Reading a minibinder's interface with a DUF469 protein

The target, a DUF469 domain-containing protein from the PVC group: MKKRLRKKLHRVEFAVRGVSVRASFTRHLDSTEFDRFTDGFIEEAIEARALWFGGGGHPAKGWEGVIEPRTGDTTIRQEDLEWVRAWLRERTEVDSFEISEPWDLWYGKNPFDEEPQPEA

The starting binder, 69 residues long: SPKVLSYEERVSIVMKIYDEAKSADEAREALDKFIDDNNLTELAIEQLYAALRAILILGPDIFEHFNKQ

Computed backbone of the complex, before any changes:
Amino acid sequence: MKKRLRKKLHRVEFAVRGVSVRASFTRHLDSTEFDRFTDGFIEEAIEARALWFGGGGHPAKGWEGVIEPRTGDTTIRQEDLEWVRAWLRERTEVDSFEISEPWDLWYGKNPFDEEPQPEA
Amino acid sequence: SPKVLSYEERVSIVMKIYDEAKSADEAREALDKFIDDNNLTELAIEQLYAALRAILILGPDIFEHFNKQ
């Protein structure tokens, strides 16, 4: 399999092992509050560590998505995970959150589909 | 010059791909074609794959707030 094709198919040396994140809010955020949380999370928790994130949420429900390692890494570093945890802990609008163990985002099974309880 | 995408632009592209695809494989192929047809930065490409992985894993409701534009 050619290198470019393996990259597109996320096989072997191009596998992405990320983590799932979910968080609940203490209340129904208005649109401005939700946008500020979103921008803060993406800029301060994710991009400040050169991580990647796909996800979102709903102002009345919560926040969820997947966090991906830095370009070139096969998994997320422990210090980057602790940075994200610390950021979420400091949000007064966040009631609880959970970050999963690392998993293969293309071919693996999301640990949250098998786990009943979020981290608080 | 290669294009940079805002987070909202990435969500919009991925939502359209998701809505039109019949399977995860079809969605990945559609994104591959979009990338091939557009001159995007490497950063934008990685961001698009991250967004596609998220919607395939979690469903489109994660982007509902951004889709209200």
């Amino acid at each position: 399999m050619k290198k470019r094709l393996r990259k597109k198919l996320h096989r072997v040396e191009f596998a992405v092992r990320g983590v799932s994140v979910r968080a609940s809010f203490t209340r129904h955020l208005d649109s401005t509050e939700f946008d500020r949380f979103t921008d803060g999370f993406i800029e301060e928790a994710i991009e400040a560590r050169a991580l990647w994130f796909g996800g979102g949420g709903h102002p009345a429900k919560g926040w969820e998505g997947v966090i991906e390692p830095r370009t070139g890494d096969t998994t997320i570093r422990q210090e980057d995970l602790e940075w994200v945890r610390a950021w979420l802990r400091e949000r007064t609008e966040v009631d609880s959150f959970e970050i999963s163990e690392p998993w293969d985002l293309w071919y693996g099974k999301n640990p949250f589909d098998e786990e009943p309880q979020p981290e608080a | 010059s290669p294009k940079v995408l805002s987070y909202e632009e990435r969500v919009s592209i991925v939502m359209k791909i998701y809505d039109e695809a019949k399977s995860a494989d079809e969605a990945r192929e559609a994104l591959d074609k979009f990338i091939d047809d557009n001159n995007l930065t490497e950063l934008a490409i990685e961001q698009l794959y991250a967004a596609l992985r998220a919607i395939l894993i979690l469903g489109p409701d994660i982007f509902e707030h951004f889709n209200k534009q």

The site centres on a target strand running from Trp52 into a row of glycines, Gly54 to Gly57. Nearby lie the target's Glu64 and Glu68, a helix bearing Asp35, and a loop carrying Trp103, Leu105 and Trp106. The binder meets this surface mainly with its third helix and the loop that follows.

Every structure and every effect on binding here is computed, a model's judgment of the interface rather than a measurement. Each trial mutates the incumbent, the best design so far, and is compared with it.

Trial 1. What does Y49D+R53K do in the binder's third helix? Prediction: binding becomes less likely. The binder's Tyr49 has no steady contact, but its Arg53 forms a salt bridge with the target's Glu68 and lies against Leu105 and Trp106. The model cannot place the variant reliably. Lysine keeps the charge but lacks arginine's broad, flat tip, though the new aspartate could equally be responsible.

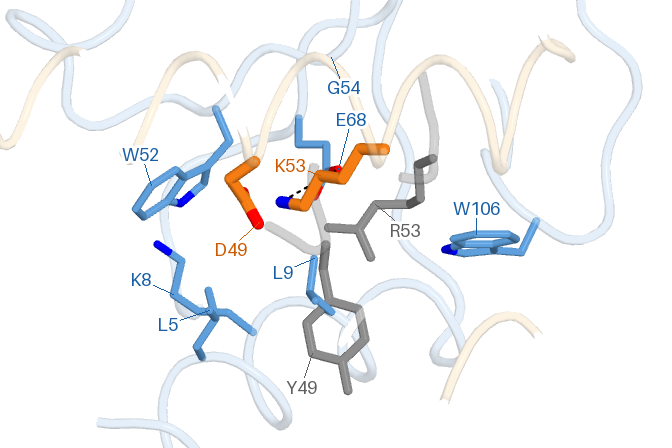
Y49D+R53K near the target's Trp52, Glu68 and Trp106, with old side chains gray, new ones orange and target residues blue. Throughout, dashed lines are the polar contacts of just the one model drawn; a bond that most other predictions lack is treated as absent in the text.

Trial 2. How does Q47M, in the same helix, fare? Prediction: the odds of binding hardly move. Like the glutamine, methionine rests against the target's Trp52, and it also reaches the target's Glu47. The greasier side chain brings no evident gain, so Gln47 stays.

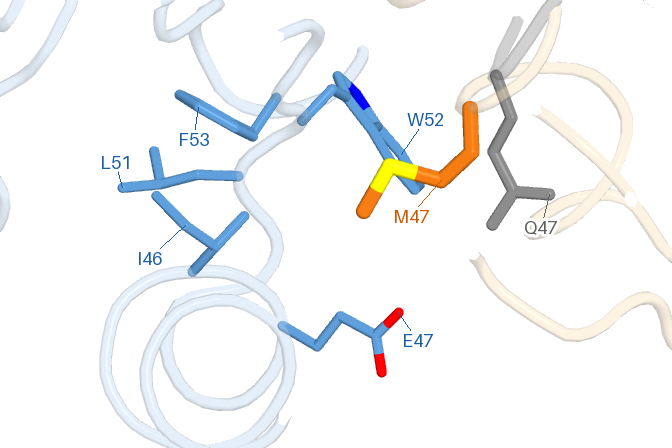
Q47M beside the target's Glu47 and Trp52.

Trial 3. What follows from I62Y in the binder's loop? Prediction: this design is more likely to bind. Isoleucine touches the target's Gly55, Gly56 and Glu64. Tyrosine keeps Gly55 and Glu64 and extends to His58 and Lys61, while its backbone hydrogen bond moves from Gly57 to Gly56. The longer aromatic side chain may cover this surface better, although the whole binder also shifts. I62Y is carried forward.

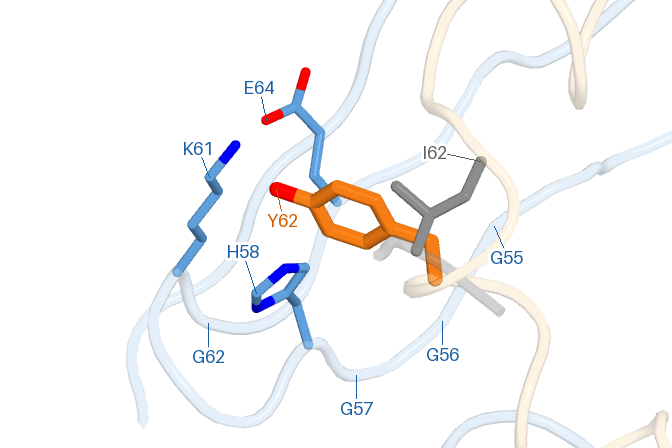
I62Y among the target's Gly55, His58, Lys61 and Glu64.

Trial 4. What about Y49L+A50L in the third helix? Prediction: binding is far less likely, and no dependable binding arrangement emerges. In the incumbent, the binder's Tyr49 now touches the target's His10 and Trp106, and its Ala50 sits against Trp52 and Glu68. Leucine may crowd the alanine's space, or the lost ring may matter; the pair cannot tell us which.

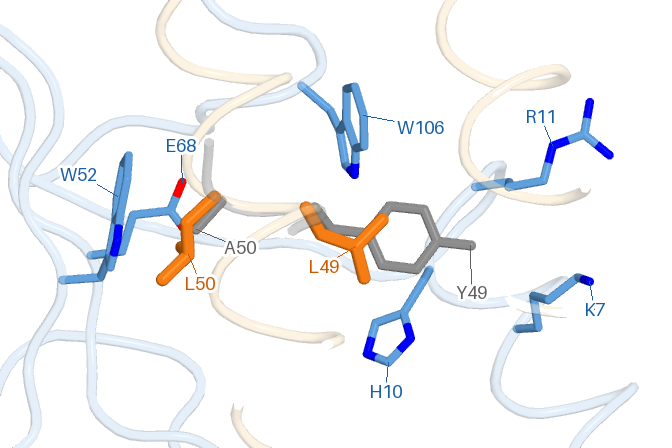
Y49L+A50L with the target's His10, Trp52, Glu68 and Trp106.

Trial 5. Where does A50G+L58E lead? Prediction: to a design much less likely to bind, whose position on the target is uncertain. Glycine removes the methyl group facing the target's Trp52 and tends to loosen helices. The binder's Leu58 lies against the target's Glu64 and Gly65, so glutamate there would bring like charges together. Either change could explain the result.

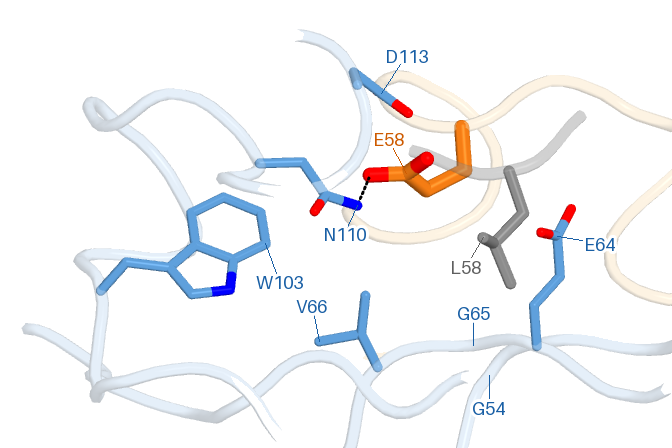
L58E near the target's Glu64, Gly65 and Val66.

Trial 6. What is the effect of E46V+R53T, both in the third helix? Prediction: the likelihood of binding falls sharply. The model finds no convincing fit. Valine cannot make the binder's Glu46 hydrogen bond to the target's His10, and threonine cannot form the salt bridge to Glu68. Both also branch close to the backbone, which helices generally disfavor.

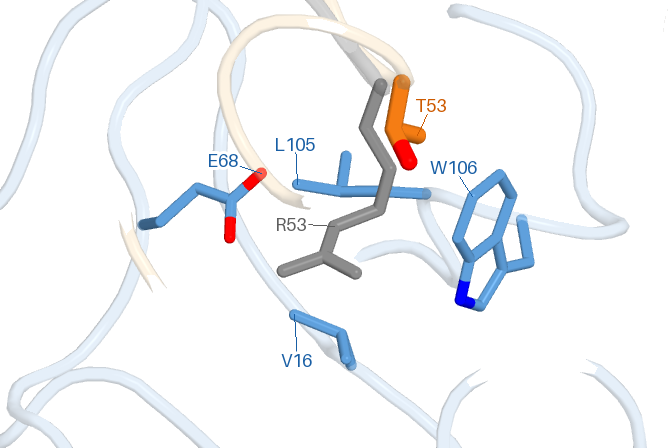
R53T with the target's Val16, Glu68, Leu105 and Trp106.

Trial 7. How does the binder respond to L58V+Y62I? Prediction: it is far less likely to bind and has no well-defined placement. Valine shortens the side chain facing the target's Glu64 and Gly65, and isoleucine undoes trial 3. Since the starting design docks with Ile62, suspicion falls on Val58, but it is not tested alone.

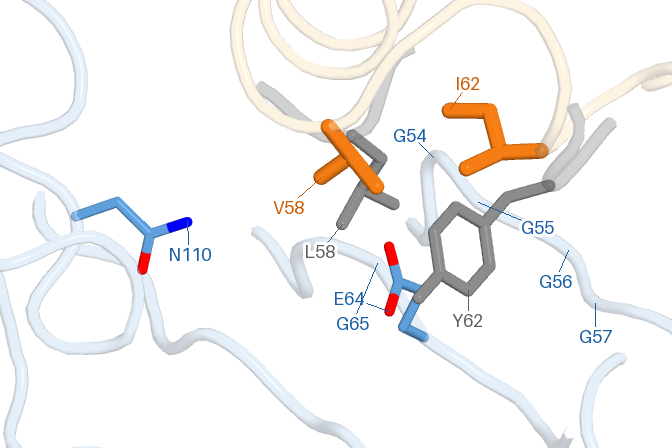
L58V+Y62I along the target's Gly54 to Gly57, Glu64 and Gly65.

Trial 8. What does R53Q do by itself? Prediction: binding becomes much less likely, and the model settles on no trustworthy complex. The binder's Arg53 pairs with the target's Glu68 while lying against Val16, Leu105 and Trp106. Glutamine is shorter and neutral, and in this incumbent it apparently cannot stand in.

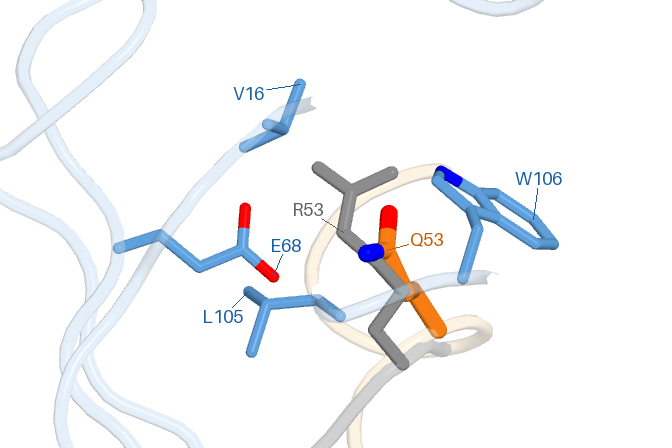
R53Q facing the target's Val16, Glu68, Leu105 and Trp106.

Trial 9. What comes of Y62N+E64Y in the binder's loop? Prediction: the variant is far more likely to bind. Asn62 only grazes the target, but the binder's position 64, previously without a steady contact, now sets a tyrosine against the target's Gly55. Glycines leave the backbone exposed, a surface that plausibly suits a flat ring. The binder also shifts, and its Arg28 gains a hydrogen bond to the target's Tyr107. Both mutations are kept, with the credit undivided.

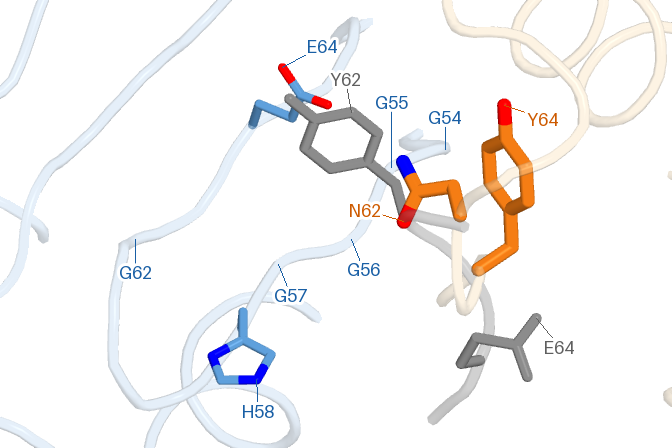
Y62N+E64Y beside the target's Gly54 to Gly57 and Glu64.

Trial 10. And M15F+N62Y, in the first helix and the loop? Prediction: the chance of binding rises. Neither methionine nor phenylalanine at binder position 15 touches the target steadily. Tyr62 replaces asparagine's glancing contacts by leaning on the target's His58 and hydrogen bonding to its Glu64, and the binder's Phe63 gains a backbone hydrogen bond to Gly57. The contacts point to tyrosine, though Phe15 could help indirectly. This becomes the incumbent.

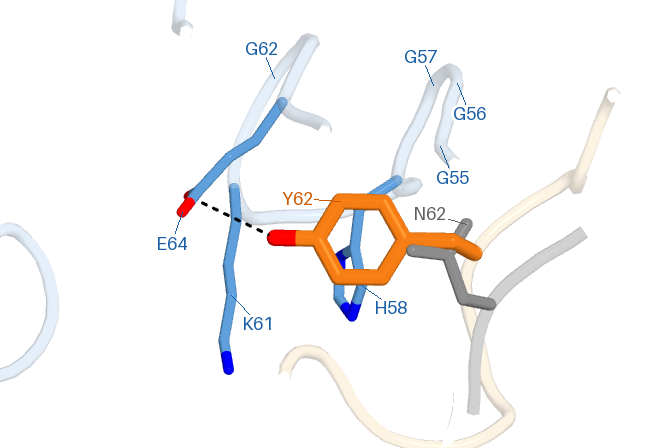
N62Y near the target's Gly57, His58 and Glu64.

Trial 11. How does Q47E+I57A in the third helix compare? Prediction: it is about as likely to bind. The binder's residue 47 still meets the target's Trp52. Its Ile57 touches the target's Val66, Trp103, Leu105 and Asn110, whereas alanine keeps only Trp103. New contacts from the binder's Leu52 and Leu56 to the target's Trp106 may compensate. Neither mutation is kept.

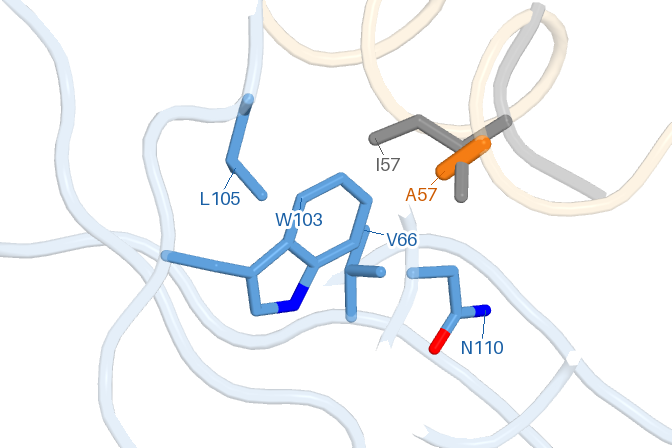
I57A facing the target's Val66, Trp103, Leu105 and Asn110.

Trial 12. What happens with L56M, one residue earlier in that helix? Prediction: binding is far less likely. Leucine merely brushes the target's Trp106, and methionine makes no steady contact, so the local change explains little. Elsewhere, the binder's Tyr62 and Phe63 lose their hydrogen bonds to the target's Glu64 and Gly57, and its Arg28 nears the target's like-charged Arg11. Leu56 may help hold the binder's shape.

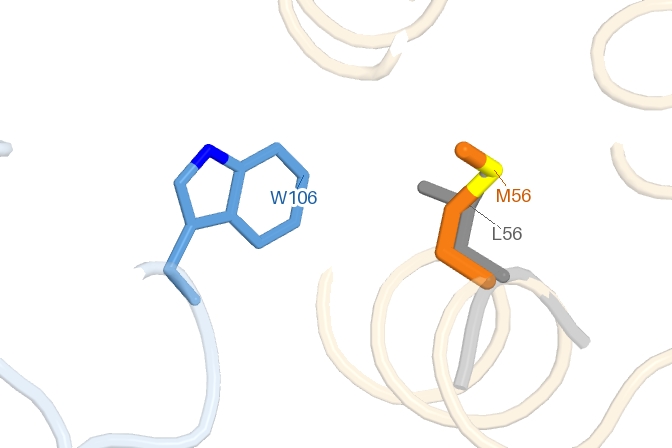
L56M next to the target's Trp106.

Trial 13. What does F63D+Y64F do to the loop? Prediction: the model sees no real difference. The binder's Phe64 covers the target's Gly54 and Gly55 as tyrosine does, suggesting the hydroxyl is dispensable. Asp63 gives up phenylalanine's contact with the target's Pro59 and approaches the like-charged Asp35, but preserves the backbone hydrogen bond to Gly57. The incumbent stands.

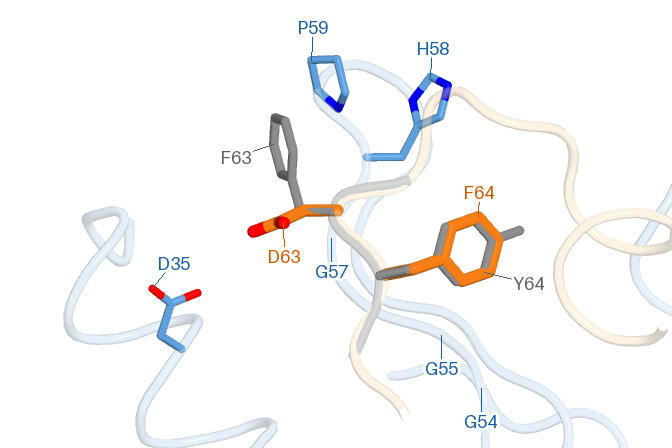
F63D+Y64F with the target's Asp35, Gly54, Gly55, Gly57 and Pro59.

Trial 14. What about D19S+A44T, in the first and third helices? Prediction: binding is just about as likely as before. Neither binder position has a steady contact with the target before or after, which fits the outcome. The pair is not adopted.

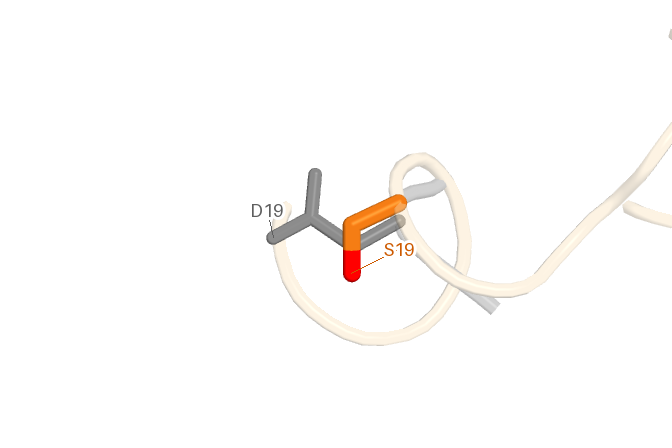
D19S, with no target residue close enough to draw.

Trial 15. How does E46L in the third helix turn out? Prediction: the likelihood of binding stays level. The binder's Glu46 now lies against the target's Trp52 and Thr71, hydrogen bonding to the threonine's side chain and backbone. Leucine touches both residues without those bonds, so nonpolar contact seems an adequate substitute. Glu46 remains.

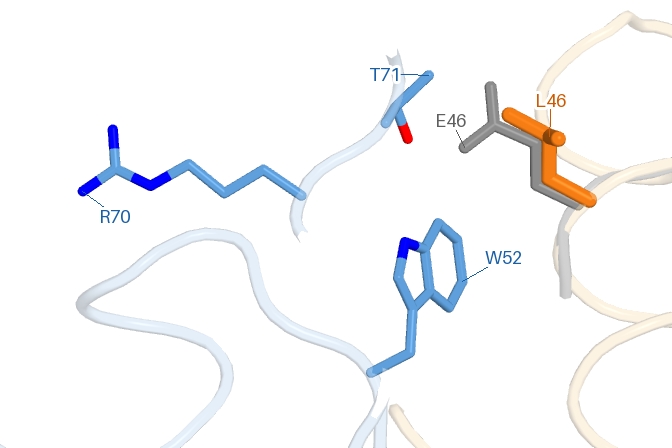
E46L between the target's Trp52 and Thr71.

Trial 16. What results from Y64H in the loop? Prediction: a design much less likely to bind. Histidine leaves tyrosine's place over the target's Gly54 and Gly55 and only skims Gly57. The binder shifts, its Phe63 loses the backbone bond to Gly57, and its Leu43 and Glu46 leave the target's Trp52. A smaller, more polar ring appears to be a poor match for the glycine surface.

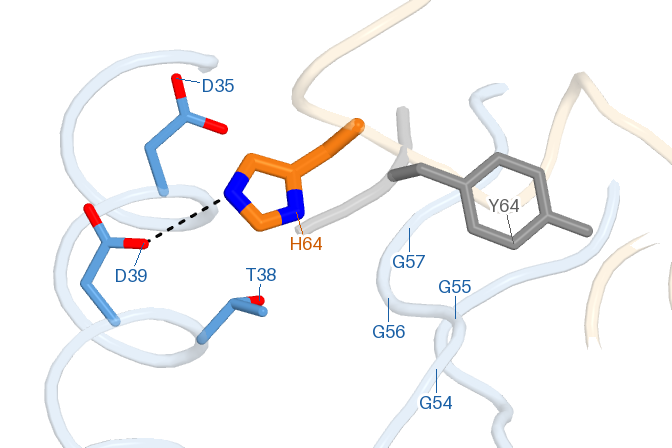
Y64H near the target's Asp35 and Gly54 to Gly57.

Trial 17. What does R53N do in the present incumbent? Prediction: binding is neither more nor less likely to any clear degree. Asparagine trades the salt bridge to the target's Glu68 for a hydrogen bond and still touches Trp106, though not Val16. The contacts do not explain the contrast with glutamine in trial 8; the remodelled loop may have made the charge less necessary. Arg53 is retained.

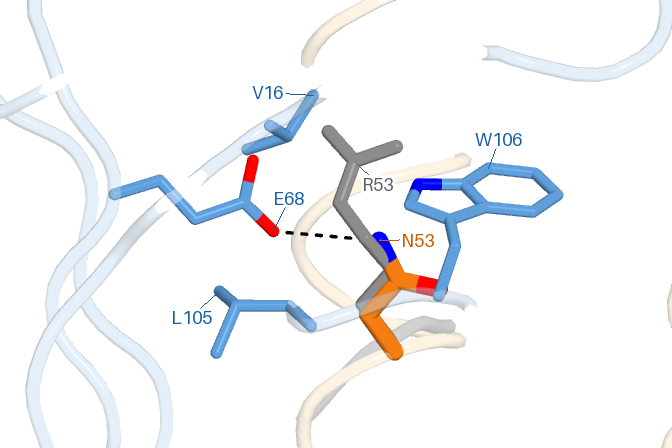
R53N facing the target's Val16, Glu68 and Trp106.

Trial 18. Where does Y64N+Q69R, in the loop and at the chain's end, leave the design? Prediction: far less likely to bind. The binder's Asn64 abandons the target's Gly54 and Gly55, scarcely reaching Pro59, and its Arg69 loses the backbone hydrogen bond to the target's Glu47. The binder moves, and its Leu43, Glu46 and Gln47 come off Trp52. Trial 16 suggests that losing Tyr64 could be enough, though Arg69 may contribute.

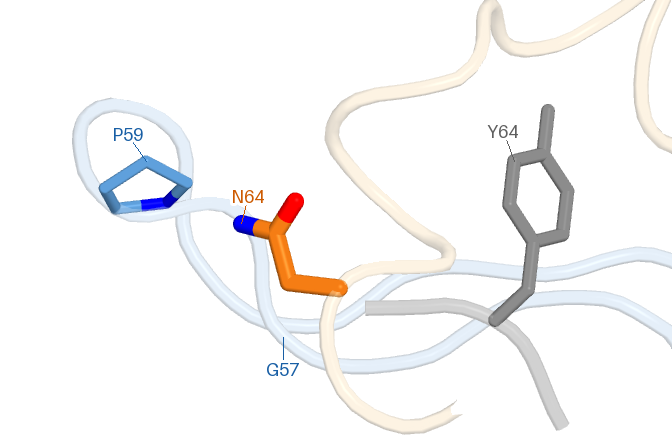
Y64N with the target's Gly57 and Pro59.

Trial 19. What is the outcome of I57F+N67K, in the third helix and the loop? Prediction: the chance of binding drops steeply, with no reliable docking. Phenylalanine may be too bulky for the binder's Ile57 niche beside the target's Val66, Trp103 and Leu105. The binder's Asn67 touches the target's Glu47 and Trp52 and hydrogen bonds to the backbone of Leu51 and Phe53, an arrangement lysine is unlikely to reproduce. The two effects cannot be separated.

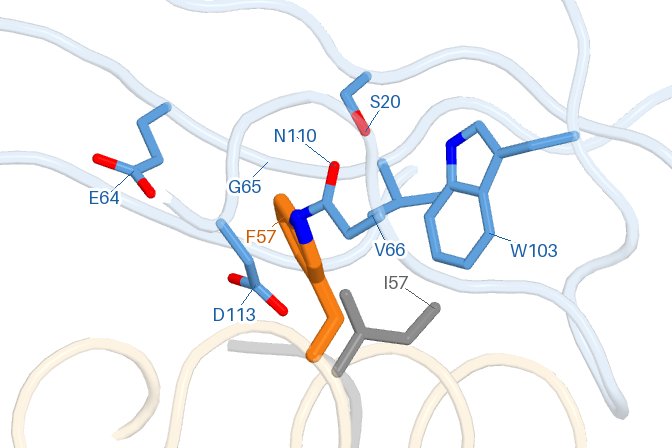
I57F near the target's Val66, Trp103 and Asn110.

The best design overall comes from trial 10 and differs from the start by M15F+I62Y+E64Y. The model is confident in its interface and rates it far more likely to bind than the starting binder.

Its sequence is: SPKVLSYEERVSIVFKIYDEAKSADEAREALDKFIDDNNLTELAIEQLYAALRAILILGPDYFYHFNKQ

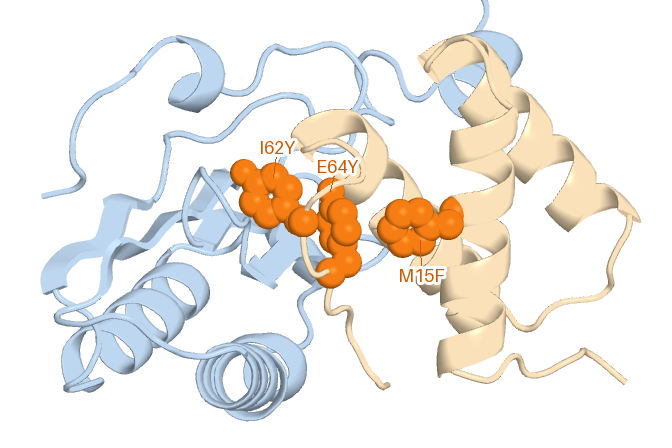
The final complex, with the target pale blue, the binder pale orange and side chains that differ from the start as orange spheres.

What does this target want? The predictions favor a large, mostly nonpolar ring at binder position 64, tyrosine or phenylalanine, over the target's Gly54 and Gly55, and a tyrosine at 62 reaching the target's His58 and Glu64. The rest of the loop supplies modelled hydrogen bonds: the backbone of binder residue 63 to the target's Gly57, His65 to its Asp35 and Asp39, and Asn67 to the backbone around its Trp52.

In the binder's third helix, the predictions favor keeping Leu56. Arginine is the safest choice at 53, opposite the target's Glu68, although asparagine serves in the final background. Paired mutations suggest, less firmly, keeping Tyr49, a small Ala50, Leu58 and nothing bulkier than isoleucine at 57. Positions 46 and 47 accept both polar and nonpolar side chains against the target's Trp52. The main things to avoid are histidine or asparagine at 64, methionine at 56, glutamine at 53 and, probably, an acid at 58 facing the target's Glu64.